Substitutions in a minibinder against the ferredoxin subunit of naphthalene 1,2-dioxygenase

Target, the naphthalene 1,2-dioxygenase system ferredoxin subunit: MTVLNKKQSFIYETKAWRIVMSWIGVCDAEQVQEDFPFSGNVEGKEIGVYLIDGEYYALEDVCPHAYALLSQGFVEDGKVECPLHEAVFDVKTGQCLHGPGGRNLNRYPVRVFENQIQITFVEETVA

Starting minibinder: NLEREFQEALREVVDLARELGGPVERRANGTVRQLRALRHPDPEYQIEFARRFGELVERERRRRAQ

In silico complex, binder last:
């Protein structure tokens, strides 16, 4: 059984605010395969984790057009297709390539630590 | 009958994915559940989507057999 390292935090301070970045465990690395991304809820956000050309990418998973999970759609050639409205996004950049007018997907920094996929969110704290 | 074709395509995906197990089966079950719940207005599109996904699972099965 793999023990997930749920959170490691560090703080960047800027002139205007303090940014807190925490590494949050998502899944074991083997749960993400080239054609079979991982879908999960991470601190209340639906996140898809993809393996493209040996690199991991983490994107918001709810399609901007309607509630459908993109990571449960179709992944091919570095693109993901929404199963509901035919929207297509570039996995590496989050860019909307095709489909009804929509925005790009949010991306999250991702790393592998001790065989775990971890992502981070940017938290803005007013000091 | 397009509904029958859709359900047959989904059944094939589930059967193929169960043979492989693990992350593939988990992912396929999620996709099938989503396709059943959130219907595309064009039934031919959803049948084709299910068939394309089934081909992806079969490709993984062949990859493992090598």
């Amino acid at each position: 059984m793999t023990v997930l390292n749920k959170k490691q935090s560090f703080i960047y301070e800027t002139k205007a605010w303090r940014i807190v970045m925490s590494w949050i465990g998502v899944c074991d690395a083997e749960q993400v395969q080239e054609d079979f991304p991982f879908s999960g809820n991470v601190e209340g956000k639906e996140i898809g984790v993809y393996l493209i050309d040996g690199e991991y990418y983490a994107l918001e998973d709810v399609c901007p057009h309607a509630y459908a999970l993109l990571s449960q759609g179709f992944v091919e050639d570095g693109k993901v297709e929404c199963p509901l409205h035919e929207a297509v996004f570039d996995v590496k950049t989050g860019q909307c390539l095709h489909g009804p007018g929509g925005r790009n997907l949010n991306r999250y920094p991702v790393r592998v630590f001790e065989n775990q996929i971890q992502i981070t969110f940017v938290e803005e704290t007013v000091a | 009958n397009l509904e029958r074709e859709f359900q047959e395509a989904l059944r094939e995906v589930v059967d193929l994915a169960r043979e492989l197990g693990g992350p593939v089966e988990r992912r396929a079950n999620g996709t099938v559940r989503q396709l059943r719940a959130l219907r595309h207005p064009d039934p031919e599109y959803q049948i084709e989507f299910a068939r394309r996904f089934g081909e992806l699972v079969e490709r993984e099965r062949r990859r493992r057999a090598q």

All structures and binding changes here were predicted by computer, and none was measured in the lab.

1. The binder was altered by Pro23Ile and Arg26Lys in helix 2 and Leu56Phe in helix 3. Pro23 had rested against the target's Gln31, which Arg26 grazed, while Leu56 lay against target Asp35, Phe36 and Phe74. The predicted grip loosened, so the starting sequence remained the working design. The variant could not be placed reliably, leaving the cause open.

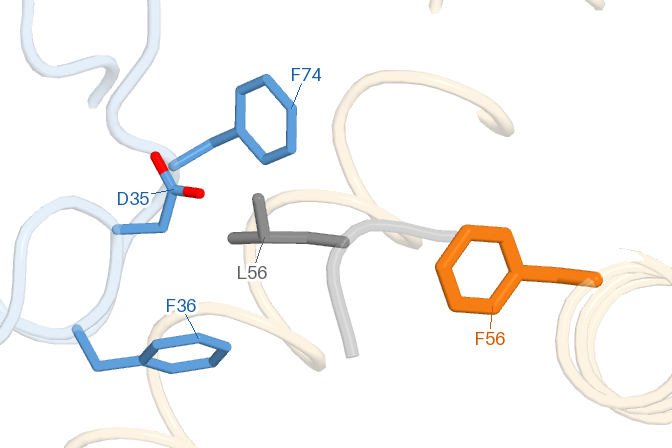
Leu56Phe overlaid on the earlier pose near Asp35, Phe36 and Phe74, with the old side chain gray, the new one orange and target residues blue. Dashes in these pictures mark polar contacts in a single prediction; the text counts only contacts that most of the models share.

2. Next came Gly30Met and Arg52Asp. Gly30, in helix 2, had brushed target Gln72, and Arg52, in helix 3, had leaned on target Phe74 and formed a salt bridge with Glu81. Predicted binding weakened, and the variant was dropped. Its pose was uncertain, but aspartate would put a negative charge near Glu81, plausibly turning attraction into repulsion.

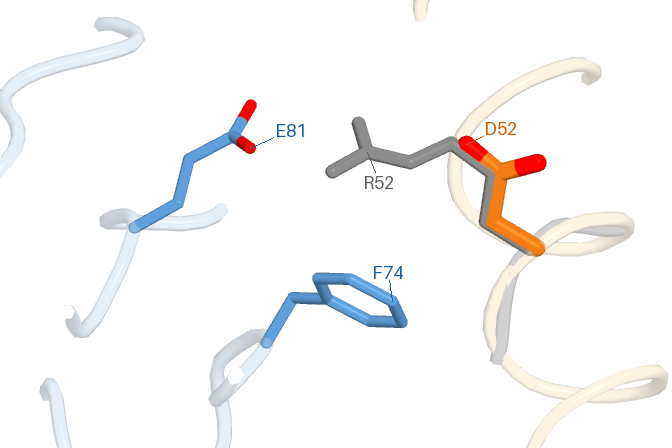
Arg52Asp overlaid on the earlier pose beside target Phe74 and Glu81.

3. Thr31Leu replaced a helix 2 residue that hydrogen-bonded to the target's Gln72 backbone, and Arg52Glu replaced the partner of target Glu81. Introduced into the working design, they produced a predicted loss in binding and were discarded. No dependable pose emerged. Losing the threonine hydroxyl or reversing the charge could each have been responsible.

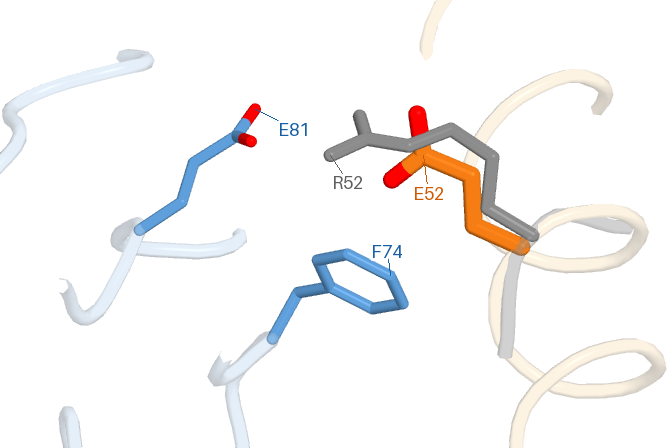
Arg52Glu superimposed on the earlier pose, with target Phe74 and Glu81.

4. This variant combined Gly30Ala, Phe49Trp and Glu60Leu. Gly30 had been at the edge of target Gln72, while in helix 3 Phe49 sat against target Gly73, Phe74 and Pro83, and Glu60 against Phe36. The computed binding was inferior, so the working design stood. Tryptophan may have been too bulky for that spot, though without a trustworthy pose no single substitution could be blamed.

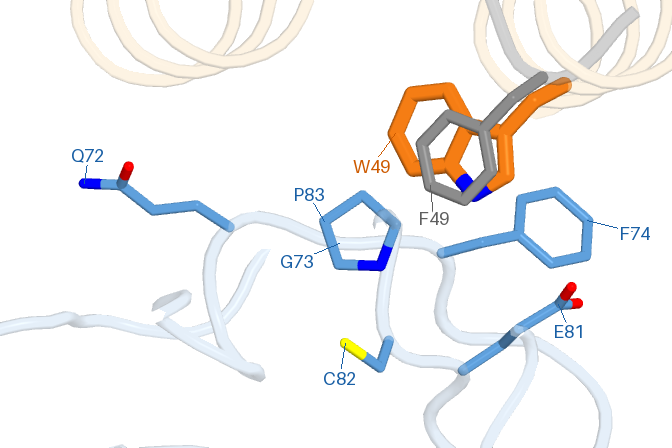
Phe49Trp among target Gly73, Phe74, Glu81 and Pro83.

5. Helix 3 was altered by Leu56Ala and Val57Leu. Leu56 had contacted target Asp35, Phe36 and Phe74, and Val57 had contacted Phe36. The predicted grip tightened greatly, and this became the working design. Ala56 only skimmed the phenylalanines, while Leu57 stayed against Phe36. Elsewhere, binder Leu35 and Tyr45 reached target Pro83, and binder Phe53 reached Phe74. The pair may have let the helices settle better against this hydrophobic surface.

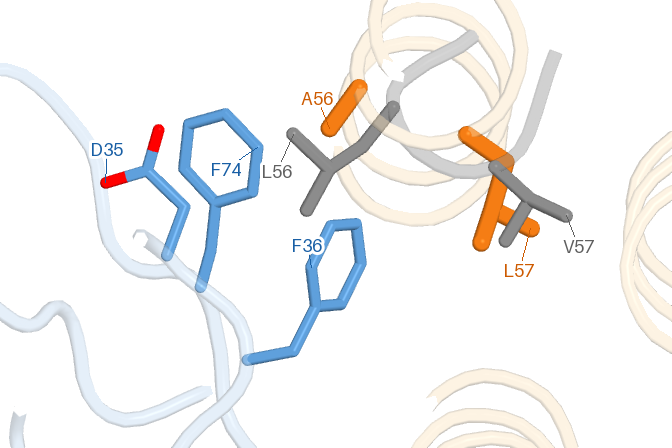
Leu56Ala and Val57Leu beside target Asp35, Phe36 and Phe74.

6. Gln34Val and Leu35Ile both fell in helix 2. Gln34 had lain against target Ala68 and Leu69 and hydrogen-bonded to the Leu69 backbone, and Leu35 had touched Pro83. Predicted binding weakened sharply, and neither was kept. The pose was unresolved. Valine cannot replace the amide's hydrogen bonding, and both new residues are beta-branched, which tends to suit helices less well.

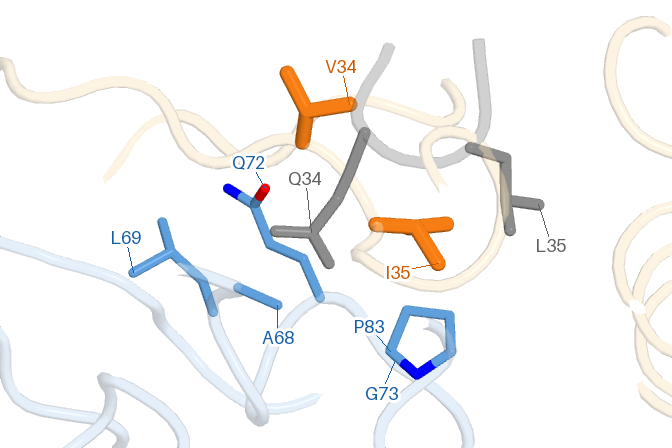
Gln34Val and Leu35Ile overlaid on the earlier pose near target Ala68, Leu69, Gln72 and Pro83.

7. Arg52Leu changed the residue bridging to target Glu81, and Leu57Tyr changed one resting on target Phe36. Together they produced a large predicted loss in binding and were rejected. There was no credible pose to inspect, but leucine cannot form the salt bridge, and tyrosine may have crowded Phe36.

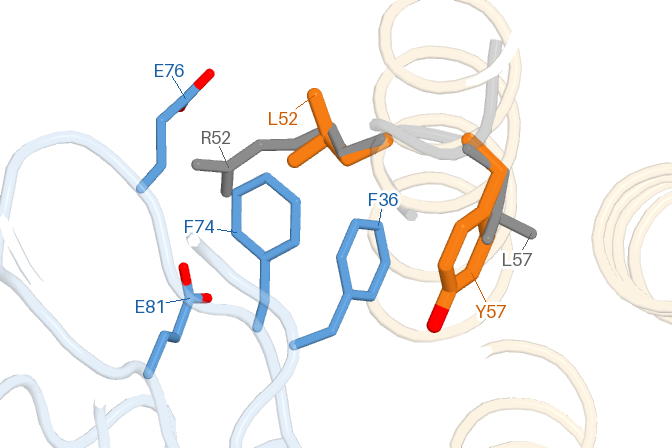
Arg52Leu and Leu57Tyr on the earlier pose, with target Phe36, Phe74, Glu76 and Glu81.

8. Arg27His and Phe49Leu were tried together. Arg27, in helix 2, had contacted target Phe36, Pro37 and Gln72 and hydrogen-bonded to the Ser71 backbone. Phe49 had covered target Gly73, Phe74, Glu81 and Pro83. The variant was predicted to be the superior binder and became the working design. His27 stayed against Phe36 and Pro37 and hydrogen-bonded to the Pro37 backbone. Leu49 retained only Phe74 and Pro83, and binder Leu35 lost its Pro83 contact. A compact ring may suit position 27, although these contacts did not clearly explain the gain.

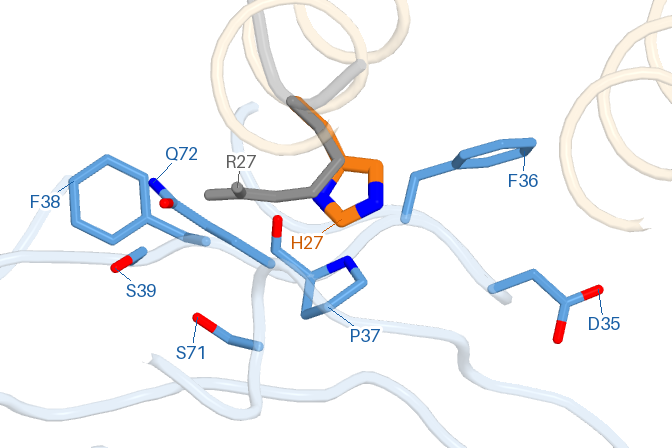
Arg27His near target Phe36, Pro37, Ser71 and Gln72.

9. The binder was altered by Arg26Val and Tyr45Phe. Arg26 had by now been resting on target Phe38, while Tyr45, in helix 3, hydrogen-bonded to target Glu81 and touched Pro83 and Glu86. The predicted grip loosened greatly, and the working design was retained. The binder's placement was unclear. Phenylalanine lacks the hydroxyl that bonded to Glu81, but the shorter side chain at 26 may also have mattered.

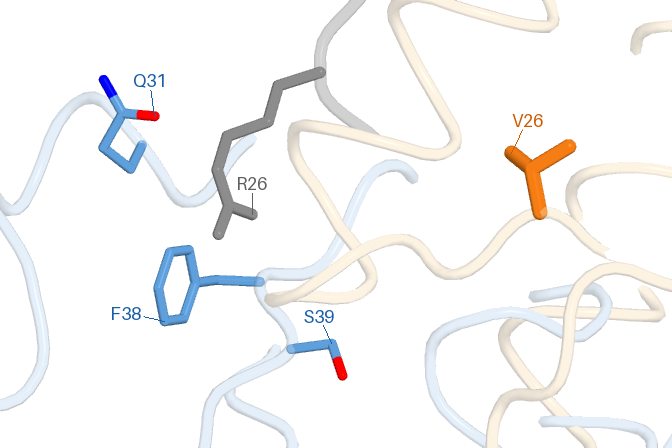
Arg26Val superimposed on the earlier pose near target Gln31, Phe38 and Ser39.

10. Tyr45Leu replaced that same partner of target Glu81, and Leu57Met replaced the leucine on target Phe36. Predicted binding weakened markedly, so both were dropped. Met57 still touched Phe36, but Leu45 merely grazed Glu86. Binder His40 traded its Glu86 contacts for a hydrogen bond to the target's Leu84 backbone, and binder Gln34 lost its bond to the Gln72 backbone. New contacts, including a salt bridge from binder Arg63 to target Asp35, apparently did not compensate. Tyrosine probably helped anchor this end of the interface.

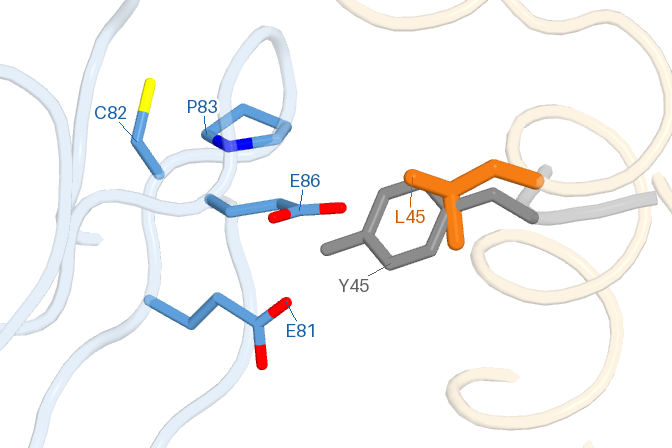
Tyr45Leu beside target Glu81, Pro83 and Glu86.

11. Helix 3 received Leu49Phe, Phe53Tyr and Ala56Lys. Leu49 had touched target Phe74 and Pro83, Phe53 had touched Phe36 and Phe74, and Ala56 had scarcely reached Phe36. The substitutions produced a predicted gain in binding and were carried into the working design. Phe49 regained Gly73 and Glu81, while Tyr53 kept only Phe74. Lys56 lay along Asp35, Phe36 and Phe74 and hydrogen-bonded to the Asp35 and Val75 backbones. Binder His27 moved its hydrogen bond to the target's Ser71 backbone, and binder Arg26 gained one to the Gln31 backbone. Lysine's slender chain and charged tip seemed well matched to aromatic rings bordered by carbonyls, though its contribution was not isolated.

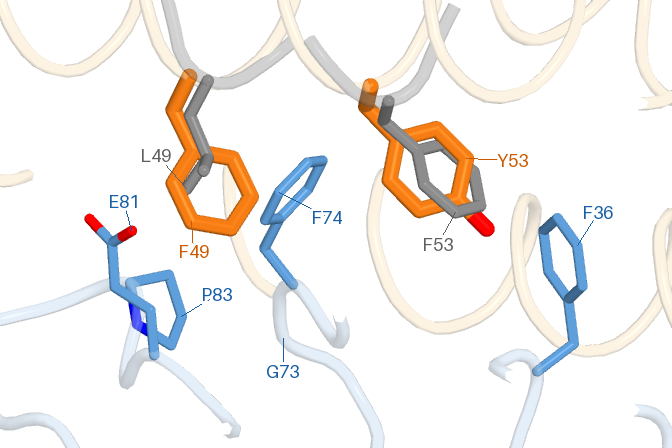
Leu49Phe and Phe53Tyr with target Phe36, Gly73, Phe74, Glu81 and Pro83.

12. Leu35Ile changed a residue just within reach of target Pro83, and Phe49Leu changed the ring spanning target Gly73, Phe74, Glu81 and Pro83. The computed binding was inferior to the working design's, and the variant was set aside. Ile35 made no consistent target contact, Leu49 held only Phe74, and binder Arg26 lost its bond to the target's Gln31 backbone. Reduced coverage of Pro83 may have hurt, but Leu49 had also been part of the gain in variant 8, so its effect may depend on its neighbours.

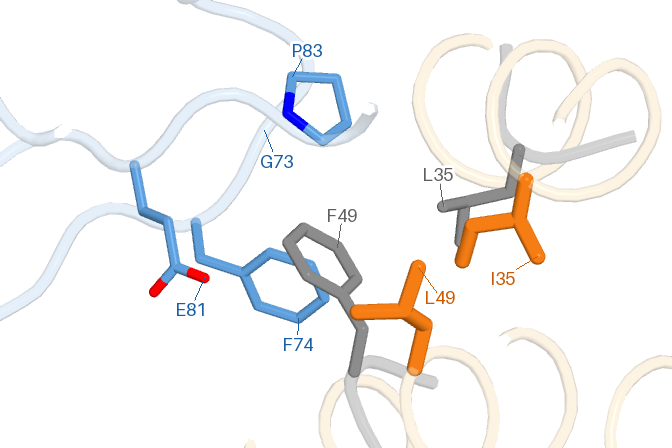
Phe49Leu and Leu35Ile near target Gly73, Phe74, Glu81 and Pro83.

13. The binder was altered by Thr31Tyr, Tyr45Lys and Lys56Met. The old residues had all made hydrogen bonds to the target: Thr31 to the Gln72 backbone, Tyr45 to Glu81, and Lys56 to the Asp35 and Val75 backbones. The predicted grip loosened, and none was kept. Tyr31 rested on Gly73, Met56 on Phe36 and Phe74, and Lys45 formed a salt bridge with Glu86, while binder His40 lost Leu84 and Glu86. The new bridge probably could not repay the lost hydrogen bonds.

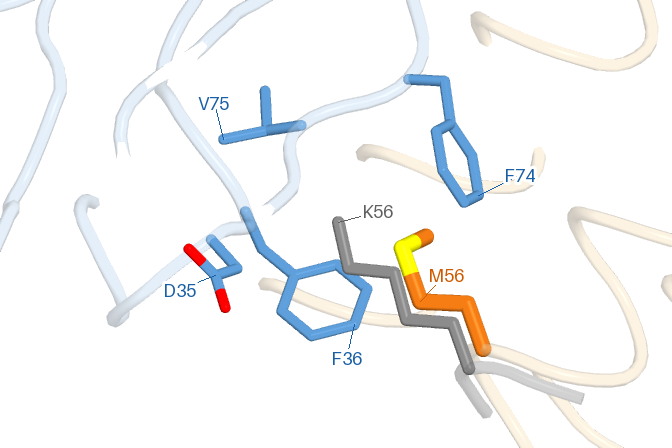
Lys56Met beside target Asp35, Phe36, Phe74 and Val75.

14. Pro23Gln and Lys56Asp followed. Pro23 had contacted target Gln31 and Gln33, and Lys56 had bonded to the backbone at target Asp35 and Val75. Predicted binding weakened steeply, leaving the working design unchanged. No reliable pose was found, but aspartate cannot donate hydrogen bonds to carbonyls and might be repelled by target Asp35 and Glu76.

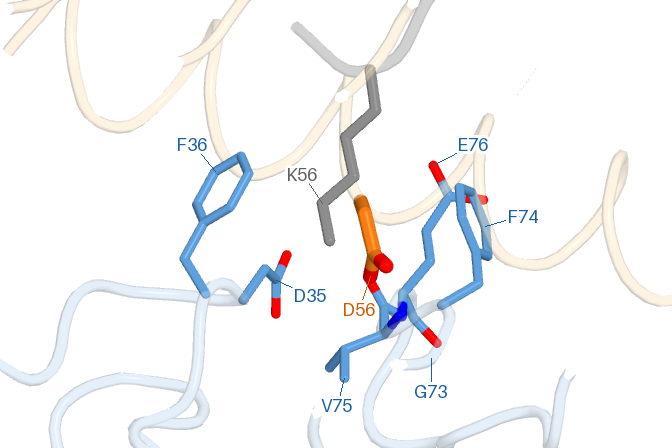
Lys56Asp overlaid on the earlier pose near target Asp35, Phe36, Val75 and Glu76.

15. Arg26Trp replaced the residue bonded to the target's Gln31 backbone, and Arg52Gln replaced the one paired with target Glu81. They produced a large predicted loss in binding and were discarded. The pose was again uncertain. Both removed a positive charge facing an acidic target, which may account for the loss.

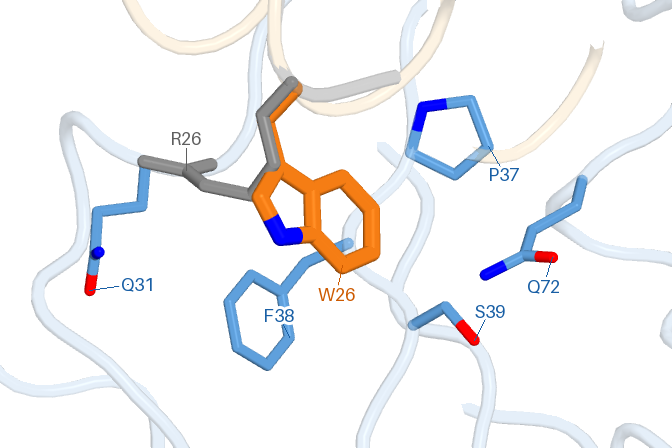
Arg26Trp on the earlier pose near target Gln31, Pro37 and Phe38.

16. Arg52Phe and Glu60Arg changed helix 3 residues that had contacted target Phe74 and Glu81, and target Phe36, respectively. The variant was predicted to be a far inferior binder and was not adopted. It had no well-defined placement. Phenylalanine might still touch Phe74 but would forfeit the salt bridge, and the effect of Arg60 could not be separated out.

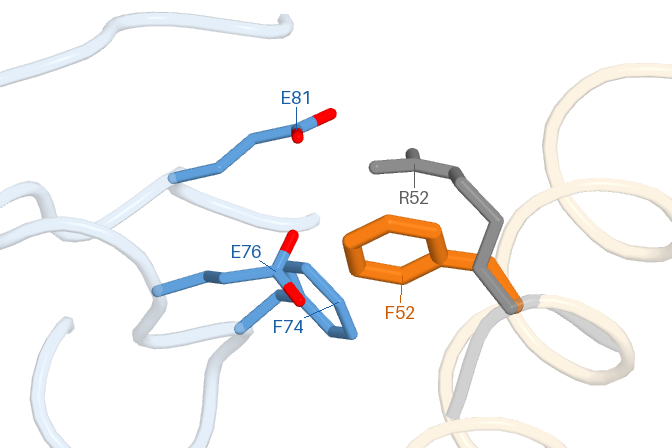
Arg52Phe superimposed on the earlier pose beside target Phe74, Glu76 and Glu81.

The best design overall was variant 11: NLEREFQEALREVVDLARELGGPVERHANGTVRQLRALRHPDPEYQIEFARRYGEKLERERRRRAQ

It differed from the start by Arg27His, Phe53Tyr, Leu56Lys and Val57Leu, and was predicted to bind far better, with a confidently modelled interface.

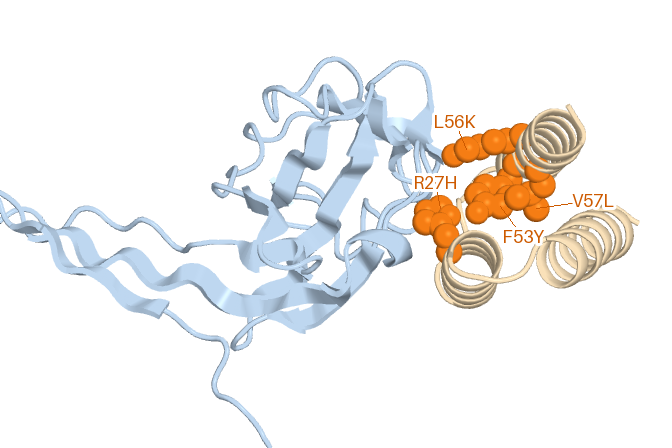
The whole final complex, with the target pale blue, the binder pale orange and the side chains that differ from the start as orange spheres.

The predictions favored a binder that covered the target's Phe36, Phe74 and Pro83 with well-fitted side chains. Binder Val24, His27 and Leu57 served Phe36, Tyr53 served Phe74, and Phe49 spanned Phe74 and Pro83, although leucine was workable there in one background. At 56, the best design used lysine to combine ring contact with backbone hydrogen bonds.

Around that patch, the predictions favored hydrogen-bond donors and positive charge. Binder Arg52 and Tyr45 engaged target Glu81, His40 engaged Glu86, and Arg59 engaged Glu76, while Arg26, His27, Thr31 and Gln34 bonded to the target backbone. Every variant that replaced Arg52, Tyr45 or Arg26 had weaker predicted binding, though each also carried other substitutions. With that caveat, the predictions argued against acidic residues at 52 or 56, larger aromatics at 49 or 57, beta-branched residues at 34 and 35, and trading these polar anchors for hydrophobic side chains.